Researcher: The target is a thioesterase from Phycisphaerae, with this sequence: MDKLCIKPIQDTIPLDGVPHNAPFQCAITVQEHQTSKEVNHINNIEYLRWVDKGSQLHCDACGWTRDTLLLNNVMWFVARHEIDYRAEATSKDTLLLTTWVDDIRRVKSWRTTQIHTLNTDATKKPRLICQCKTLWVLVDLETRRPTSVPTEMGTALQPLQQPRLVHP

The starting minibinder is: MSEREKRAHELEDLVFDRDDQVDDVLDENGGDVNTPEAQELYRELKRYYDEFIEIAPDVFSISLETISMLVQAVEGLFQ

This is the structural model for those sequences.
Amino acid sequence: MDKLCIKPIQDTIPLDGVPHNAPFQCAITVQEHQTSKEVNHINNIEYLRWVDKGSQLHCDACGWTRDTLLLNNVMWFVARHEIDYRAEATSKDTLLLTTWVDDIRRVKSWRTTQIHTLNTDATKKPRLICQCKTLWVLVDLETRRPTSVPTEMGTALQPLQQPRLVHP
Amino acid sequence: MSEREKRAHELEDLVFDRDDQVDDVLDENGGDVNTPEAQELYRELKRYYDEFIEIAPDVFSISLETISMLVQAVEGLFQ
Repeated sequence: MDKLCIKPIQDTIPLDGVPHNAPFQCAITVQEHQTSKEVNHINNIEYLRWVDKGSQLHCDACGWTRDTLLLNNVMWFVARHEIDYRAEATSKDTLLLTTWVDDIRRVKSWRTTQIHTLNTDATKKPRLICQCKTLWVLVDLETRRPTSVPTEMGTALQPLQQPRLVHP
Repeated sequence: MSEREKRAHELEDLVFDRDDQVDDVLDENGGDVNTPEAQELYRELKRYYDEFIEIAPDVFSISLETISMLVQAVEGLFQ
């Protein structure tokens, strides 16, 4: 059951301000419980829930599902979110989530996620309503300590900045 | 917001900023932790983190777990 009603899309929708040439995109269907009843305003906490799920779906698409991570005895943990609420939106808006990894450095990964409303008038550009930068740390579940991102995982995530050095 | 709470958030920002700068320096110098610049950044990071852990348990809005994970990773590089 998809409580967030968020699904990957195959055909990339071009957006201004996205530096990655192959970002991961999801369509979001806003649910009634995700808005205030009085003004049909999306509750701000829902943006973080979509960011988190979008990150998971991107990793799934790259072959690094939760099950694969557990088989390798690792898991990603969020260390920090930096979120800007740029504009309001309602359940009547069609939302597009776009996410990519900016870089991978040792045990950590910075990820950018943008959420846009799509205009019903196709001649008008999508509107950025939320931007989030998230710092993820890869943790070894046995030692409960941060661990280096494996080269295969780093390559699969297609970071915007190419890995330059692998630190211990 | 109290002065303690403001300082705790400031320290959190400083720790994350120094962590990024350590990465930048190590990328430039091939991972050499023994250069004066790398050592100074590490000392600053540890100083800010030490102050942070002294005051942050009293601050409702700050989680200690994840920042401690990052500091552990940096400490591992500089041992």

Modeller: All structures and effects on binding here are computed predictions, with no assay behind them.

Researcher: What does L70E, in the binder's third helix, do?

Modeller: Predicted affinity falls, so the starting design remains our reference. L70 rests against target V137, while the mutant has no reliable placement. A charged carboxylate is probably a poor partner for that nonpolar side chain.

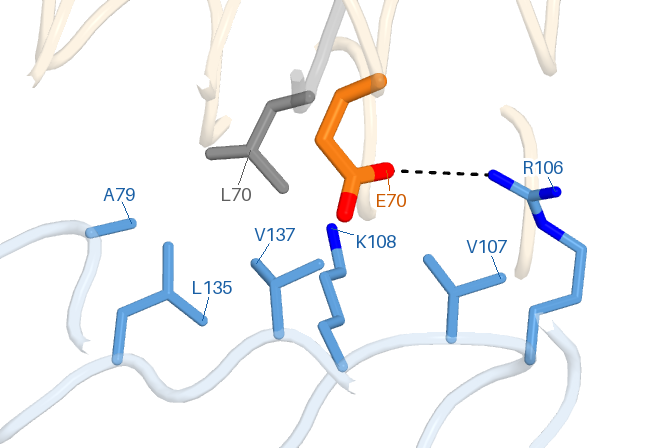
L70E near target V107, K108, L135 and V137, with the old side chain gray, the new one orange and target residues blue. Here and below, any dashes link polar atoms that lie close in one sampled model; the text goes by what most predictions agree on, which may be fewer bonds.

Researcher: What about D24E in the first helix, with V74E and L77S in the third?

Modeller: The calculation disfavors this mutant. In the reference, D24 forms a salt bridge with target R105, V74 grazes target R106, and L77 lies against target R106 and P168. The mutant's binding mode is uncertain, so the loss cannot be traced to one change.

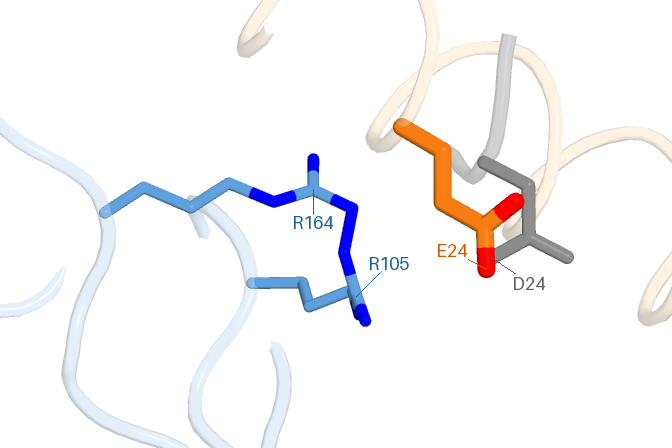
D24E beside target R105 and R164.

Researcher: And D19W in the first helix, with T66V in the third?

Modeller: Predicted affinity rises, and this becomes the reference. Position 19 trades salt bridges with target R106 and K108 for packing against R105 and K108, whose long hydrocarbon stems can support an aromatic ring. V66 keeps threonine's contacts with target V78 and A79 and adds V137. Binder E12 gains a salt bridge to target R80, while binder D23 and D27 each lose one. Neither change can take the credit alone.

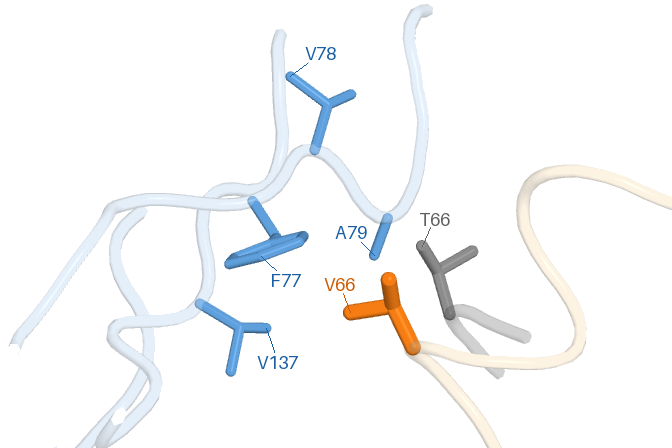
T66V among target F77, V78, A79 and V137.

Researcher: From there, how do E12N and W19E fare in the first helix?

Modeller: They come out behind in the prediction. N12 gives up the salt bridge to target R80. E19 pairs with target K108 but lacks tryptophan's packing against target R105. The new charge pair apparently does not repay those losses.

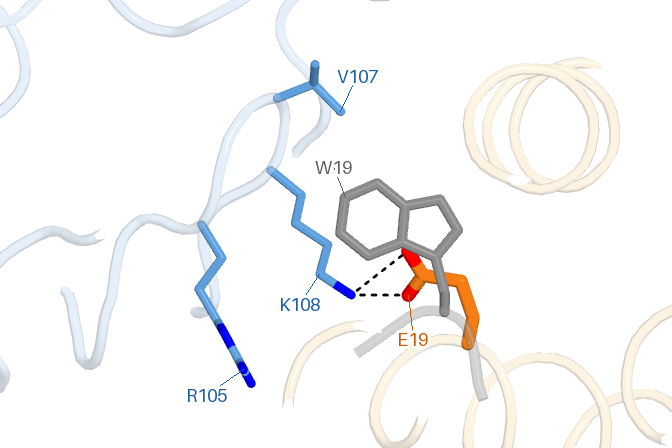
W19E with target R105, V107 and K108.

Researcher: What of H9Q and F16D, on the same helix?

Modeller: Predicted affinity is lower. F16 lies against R80 and L135 on the target's strands, whereas D16 turns to target K108 for a salt bridge and touches W110. Position 9 has little contact either way, so losing the ring is the likelier cause, though it is not isolated.

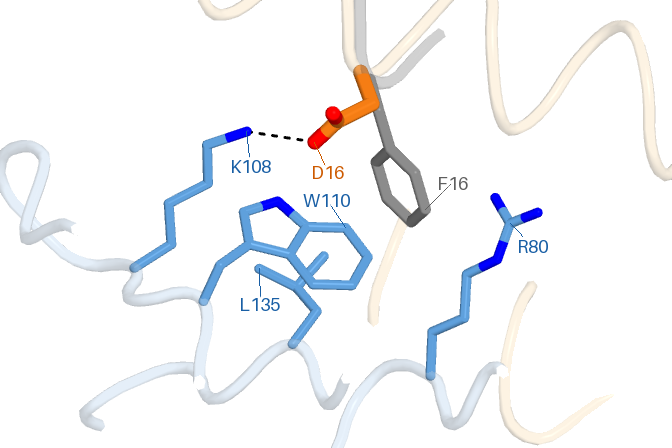
F16D amid target R80, K108, W110 and L135.

Researcher: Suppose D27E in the first helix joins L70S and L77M.

Modeller: Predicted affinity falls sharply, and no dependable complex emerges. In the reference, D27 pairs with target R164, L70 leans on target K108 and V137, and L77 has no lasting contact. A small polar serine plausibly sacrifices leucine's packing, in line with L70E, but the other changes may contribute.

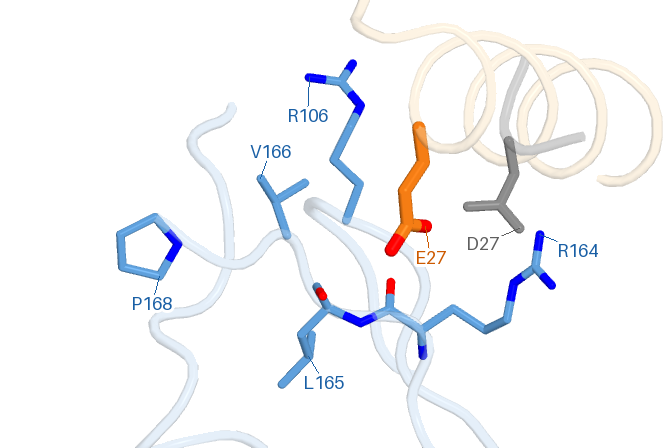
D27E near target R106, R164 and P168.

Researcher: How about I62E in a binder loop, plus Q72E and G76E in the third helix?

Modeller: The predicted effect is positive, and all three enter the reference. E76 forms a salt bridge with target R145, where glycine had no stable contact. E72 only brushes that arginine, as glutamine did, and position 62 still has no regular partner. The binder also shifts: its D20 gains hydrogen bonds to target W110 and the K108 backbone, while its E12 loses target R80. Extra negative charge may suit this basic surface, but the contributions cannot be separated.

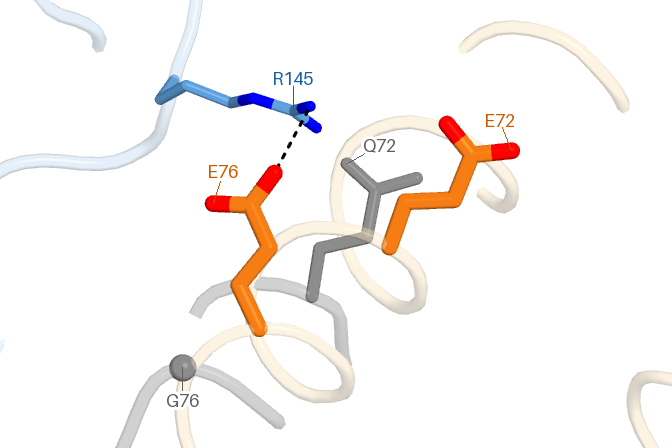
Q72E and G76E with target R145.

Researcher: What does D23E do alone, in the first helix?

Modeller: It is disfavored by the calculation. D23 bridges to both target R106 and K108, while E23 holds only R106. Binder D20 also loses its new hydrogen bonds, and binder D24 its salt bridge to target K108. The charge is the same, so the extra length probably disturbs this network.

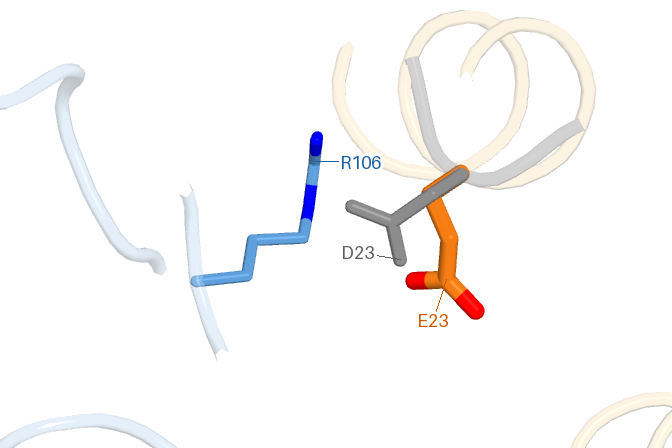
D23E beside target R106, with the old binder overlaid on the new pose.

Researcher: And if D23E comes with W19F and V66T?

Modeller: Predicted affinity is lower than the reference's. W19 spans target V107, K108 and L135, but the smaller F19 reaches only K108. E23 keeps both salt bridges here, and T66 adds contacts with target V78 and V137, yet binder D20 again loses its hydrogen bonds. That loss and the reduced ring coverage may explain the result.

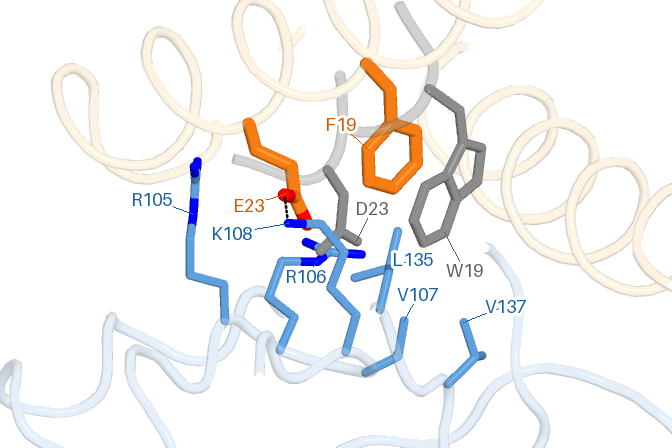
D23E and W19F near target R106, V107, K108 and L135.

Researcher: What happens with M69L, in the third helix?

Modeller: The predicted effect is strongly negative. M69 sits against target V139, and the mutant cannot be placed with confidence. Both side chains are nonpolar, so shape may be decisive: flexible methionine could fit where shorter, branched leucine cannot.

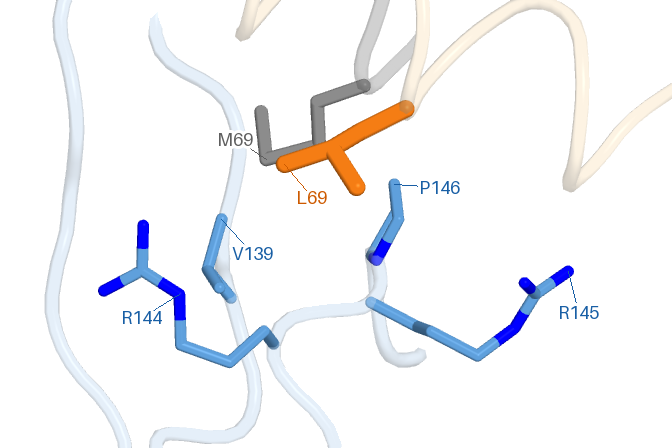
M69L by target V139, R144, R145 and P146.

Researcher: How does W19F do alongside D24E and L77M?

Modeller: This mutant comes out behind in the prediction. F19 keeps none of tryptophan's steady contacts, and E24 loses the salt bridge to target K108. M77 settles against target R106, which leucine only skimmed, but that seems too little to offset the losses along the first helix.

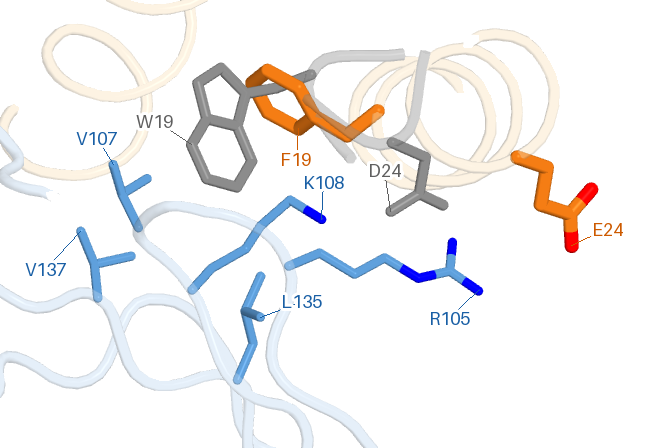
W19F and D24E with target R105, V107, K108 and L135.

Researcher: Take F16W and L26R in the first helix, together with L70F.

Modeller: Predicted affinity is far lower, with no trustworthy binding geometry. In the reference, F16 covers target A79 and R80, L70 meets target V137, and L26 lies at the edge of target R106. Larger side chains might crowd the strands, and R26 might repel the basic loop, but these possibilities are not separated.

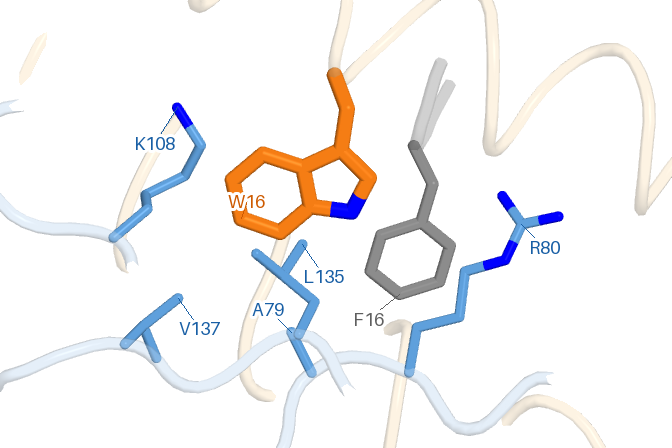
F16W among target A79, R80, L135 and V137.

Researcher: What about D23Q, D24E and D27K?

Modeller: The calculation strongly disfavors them and leaves the mutant's position unresolved. Between them, the three aspartates form salt bridges with target R105, R106, K108 and R164, and D27 also hydrogen bonds to the target's R106 backbone. Neutralizing one acid and reversing another's charge probably undermines the match to this positive patch.

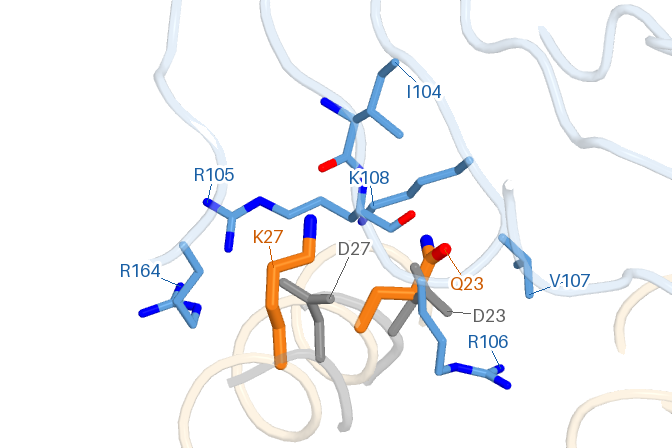
D23Q and D27K near target R105, R106, K108 and R164, with the mutant overlaid on the earlier pose.

Researcher: And D13I, D20L and D23W, all in the first helix?

Modeller: Predicted affinity is about unchanged, so the reference stays. The aspartates' salt bridges to target R80, R106 and K108 give way to packing: I13 on target V78, L20 on target V137 and P146, and W23 on target R145 and P146. The binder sits differently, so this does not show that the acids are dispensable in the reference's arrangement.

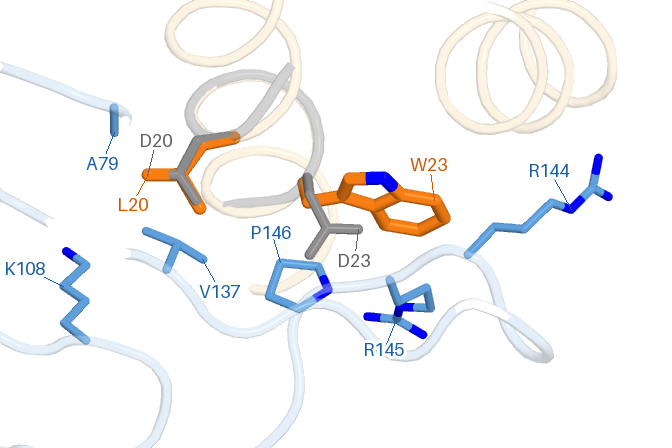
D23W and D20L with target V137, R145 and P146, with the old binder overlaid on the new pose.

Researcher: What comes of L26E with E76W?

Modeller: Predicted affinity falls steeply, and no convincing complex is found. W76 removes the acid that paired with target R145, which may be the cost. E26 replaces a leucine in marginal contact with target R106. An acid there looks complementary, but its own effect is unknown.

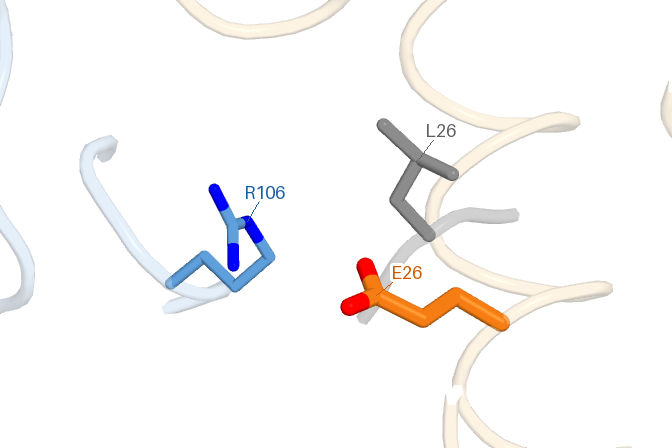
L26E next to target R106.

Researcher: How does V66T behave by itself?

Modeller: It is favored by the calculation, so the starting threonine returns to the reference. Both residues touch target A79, and that local contact does not explain the gain. Farther away, binder D23 gains hydrogen bonds to the backbone of target R106 and V107, perhaps through a subtle reseating. The earlier gain from D19W with T66V was therefore no proof that valine helped.

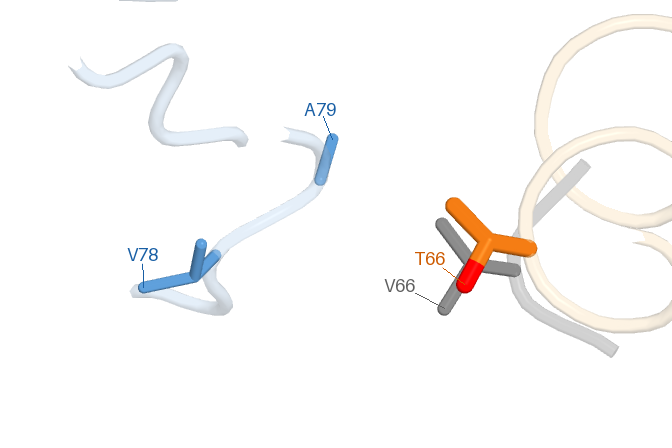
V66T beside target V78 and A79.

Researcher: What does F16Y do on that background?

Modeller: The predicted effect is roughly neutral, and F16 is retained. Tyrosine preserves the packing on target A79 and R80, adds target L135, and hydrogen bonds to the A79 backbone. The ring they share may be what matters, since the added contacts bring no clear benefit.

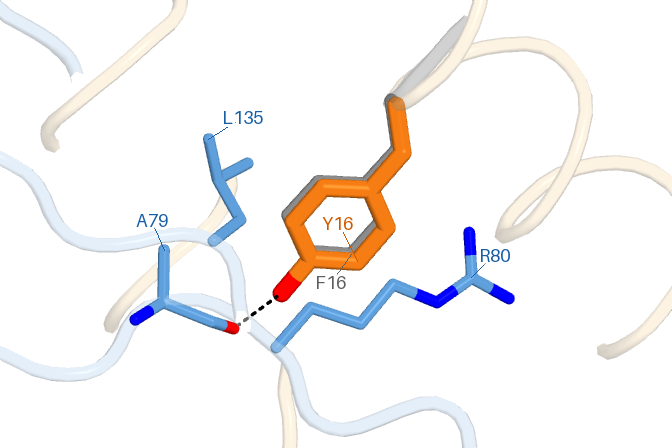
F16Y with target A79, R80 and L135.

Researcher: And D24E on its own?

Modeller: It comes out far behind in the prediction. D24 bridges to target R105 and K108, despite the nearby negative charge of target D103, while E24 scarcely meets R105. Binder D20 loses its hydrogen bonds to target K108 and W110, and binder W19 loses target L135. As at position 23, a longer acid seems to unsettle its neighbors.

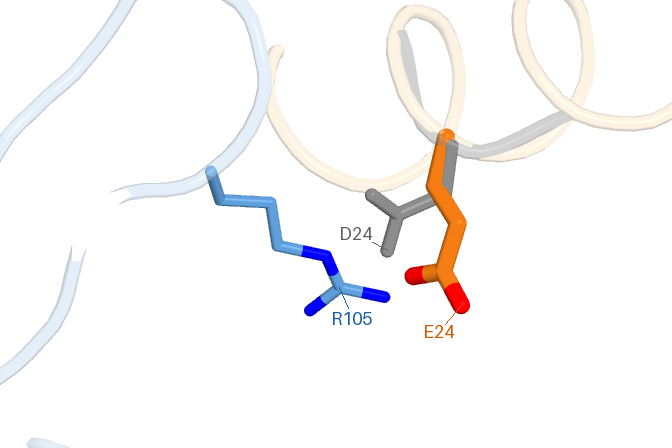
D24E beside target R105, with the old binder overlaid on the new pose.

Researcher: Which design is best overall?

Modeller: The reference with T66 restored. It differs from the start by D19W, I62E, Q72E and G76E, its predicted affinity is far higher, and its interface is modelled with confidence. Its sequence is: MSEREKRAHELEDLVFDRWDQVDDVLDENGGDVNTPEAQELYRELKRYYDEFIEIAPDVFSESLETISMLVEAVEELFQ

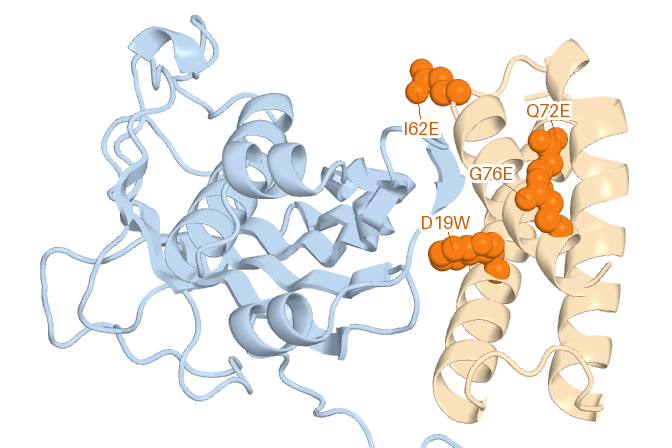
The whole final complex, with the target pale blue, the binder pale orange and side chains that differ from the start as orange spheres.

Researcher: What does this target want from a binder?

Modeller: The predictions favor an acidic first helix facing target R105, R106 and K108. Binder D20, D23, D24 and D27 supply salt bridges and hydrogen bonds there, with aspartate preferred over glutamate at 23 and 24. Around them, D13 pairs with target R80, E28 with target R105 and R164, and E76 with target R145.

They also favor packing across the target's strands: phenylalanine or tyrosine at 16 over target A79 and R80, and tryptophan at 19 over target V107, K108, L135 and V137, although position 19 never changes alone. On the third helix, they favor T66 against target A79, M69 near target P146, and L70 against target V137.

The changes to avoid, as modelled, are polar residues at 70, leucine at 69, longer acids at 23 or 24, and combinations that remove the ring at 16 or bring positive charge toward the target's basic loop.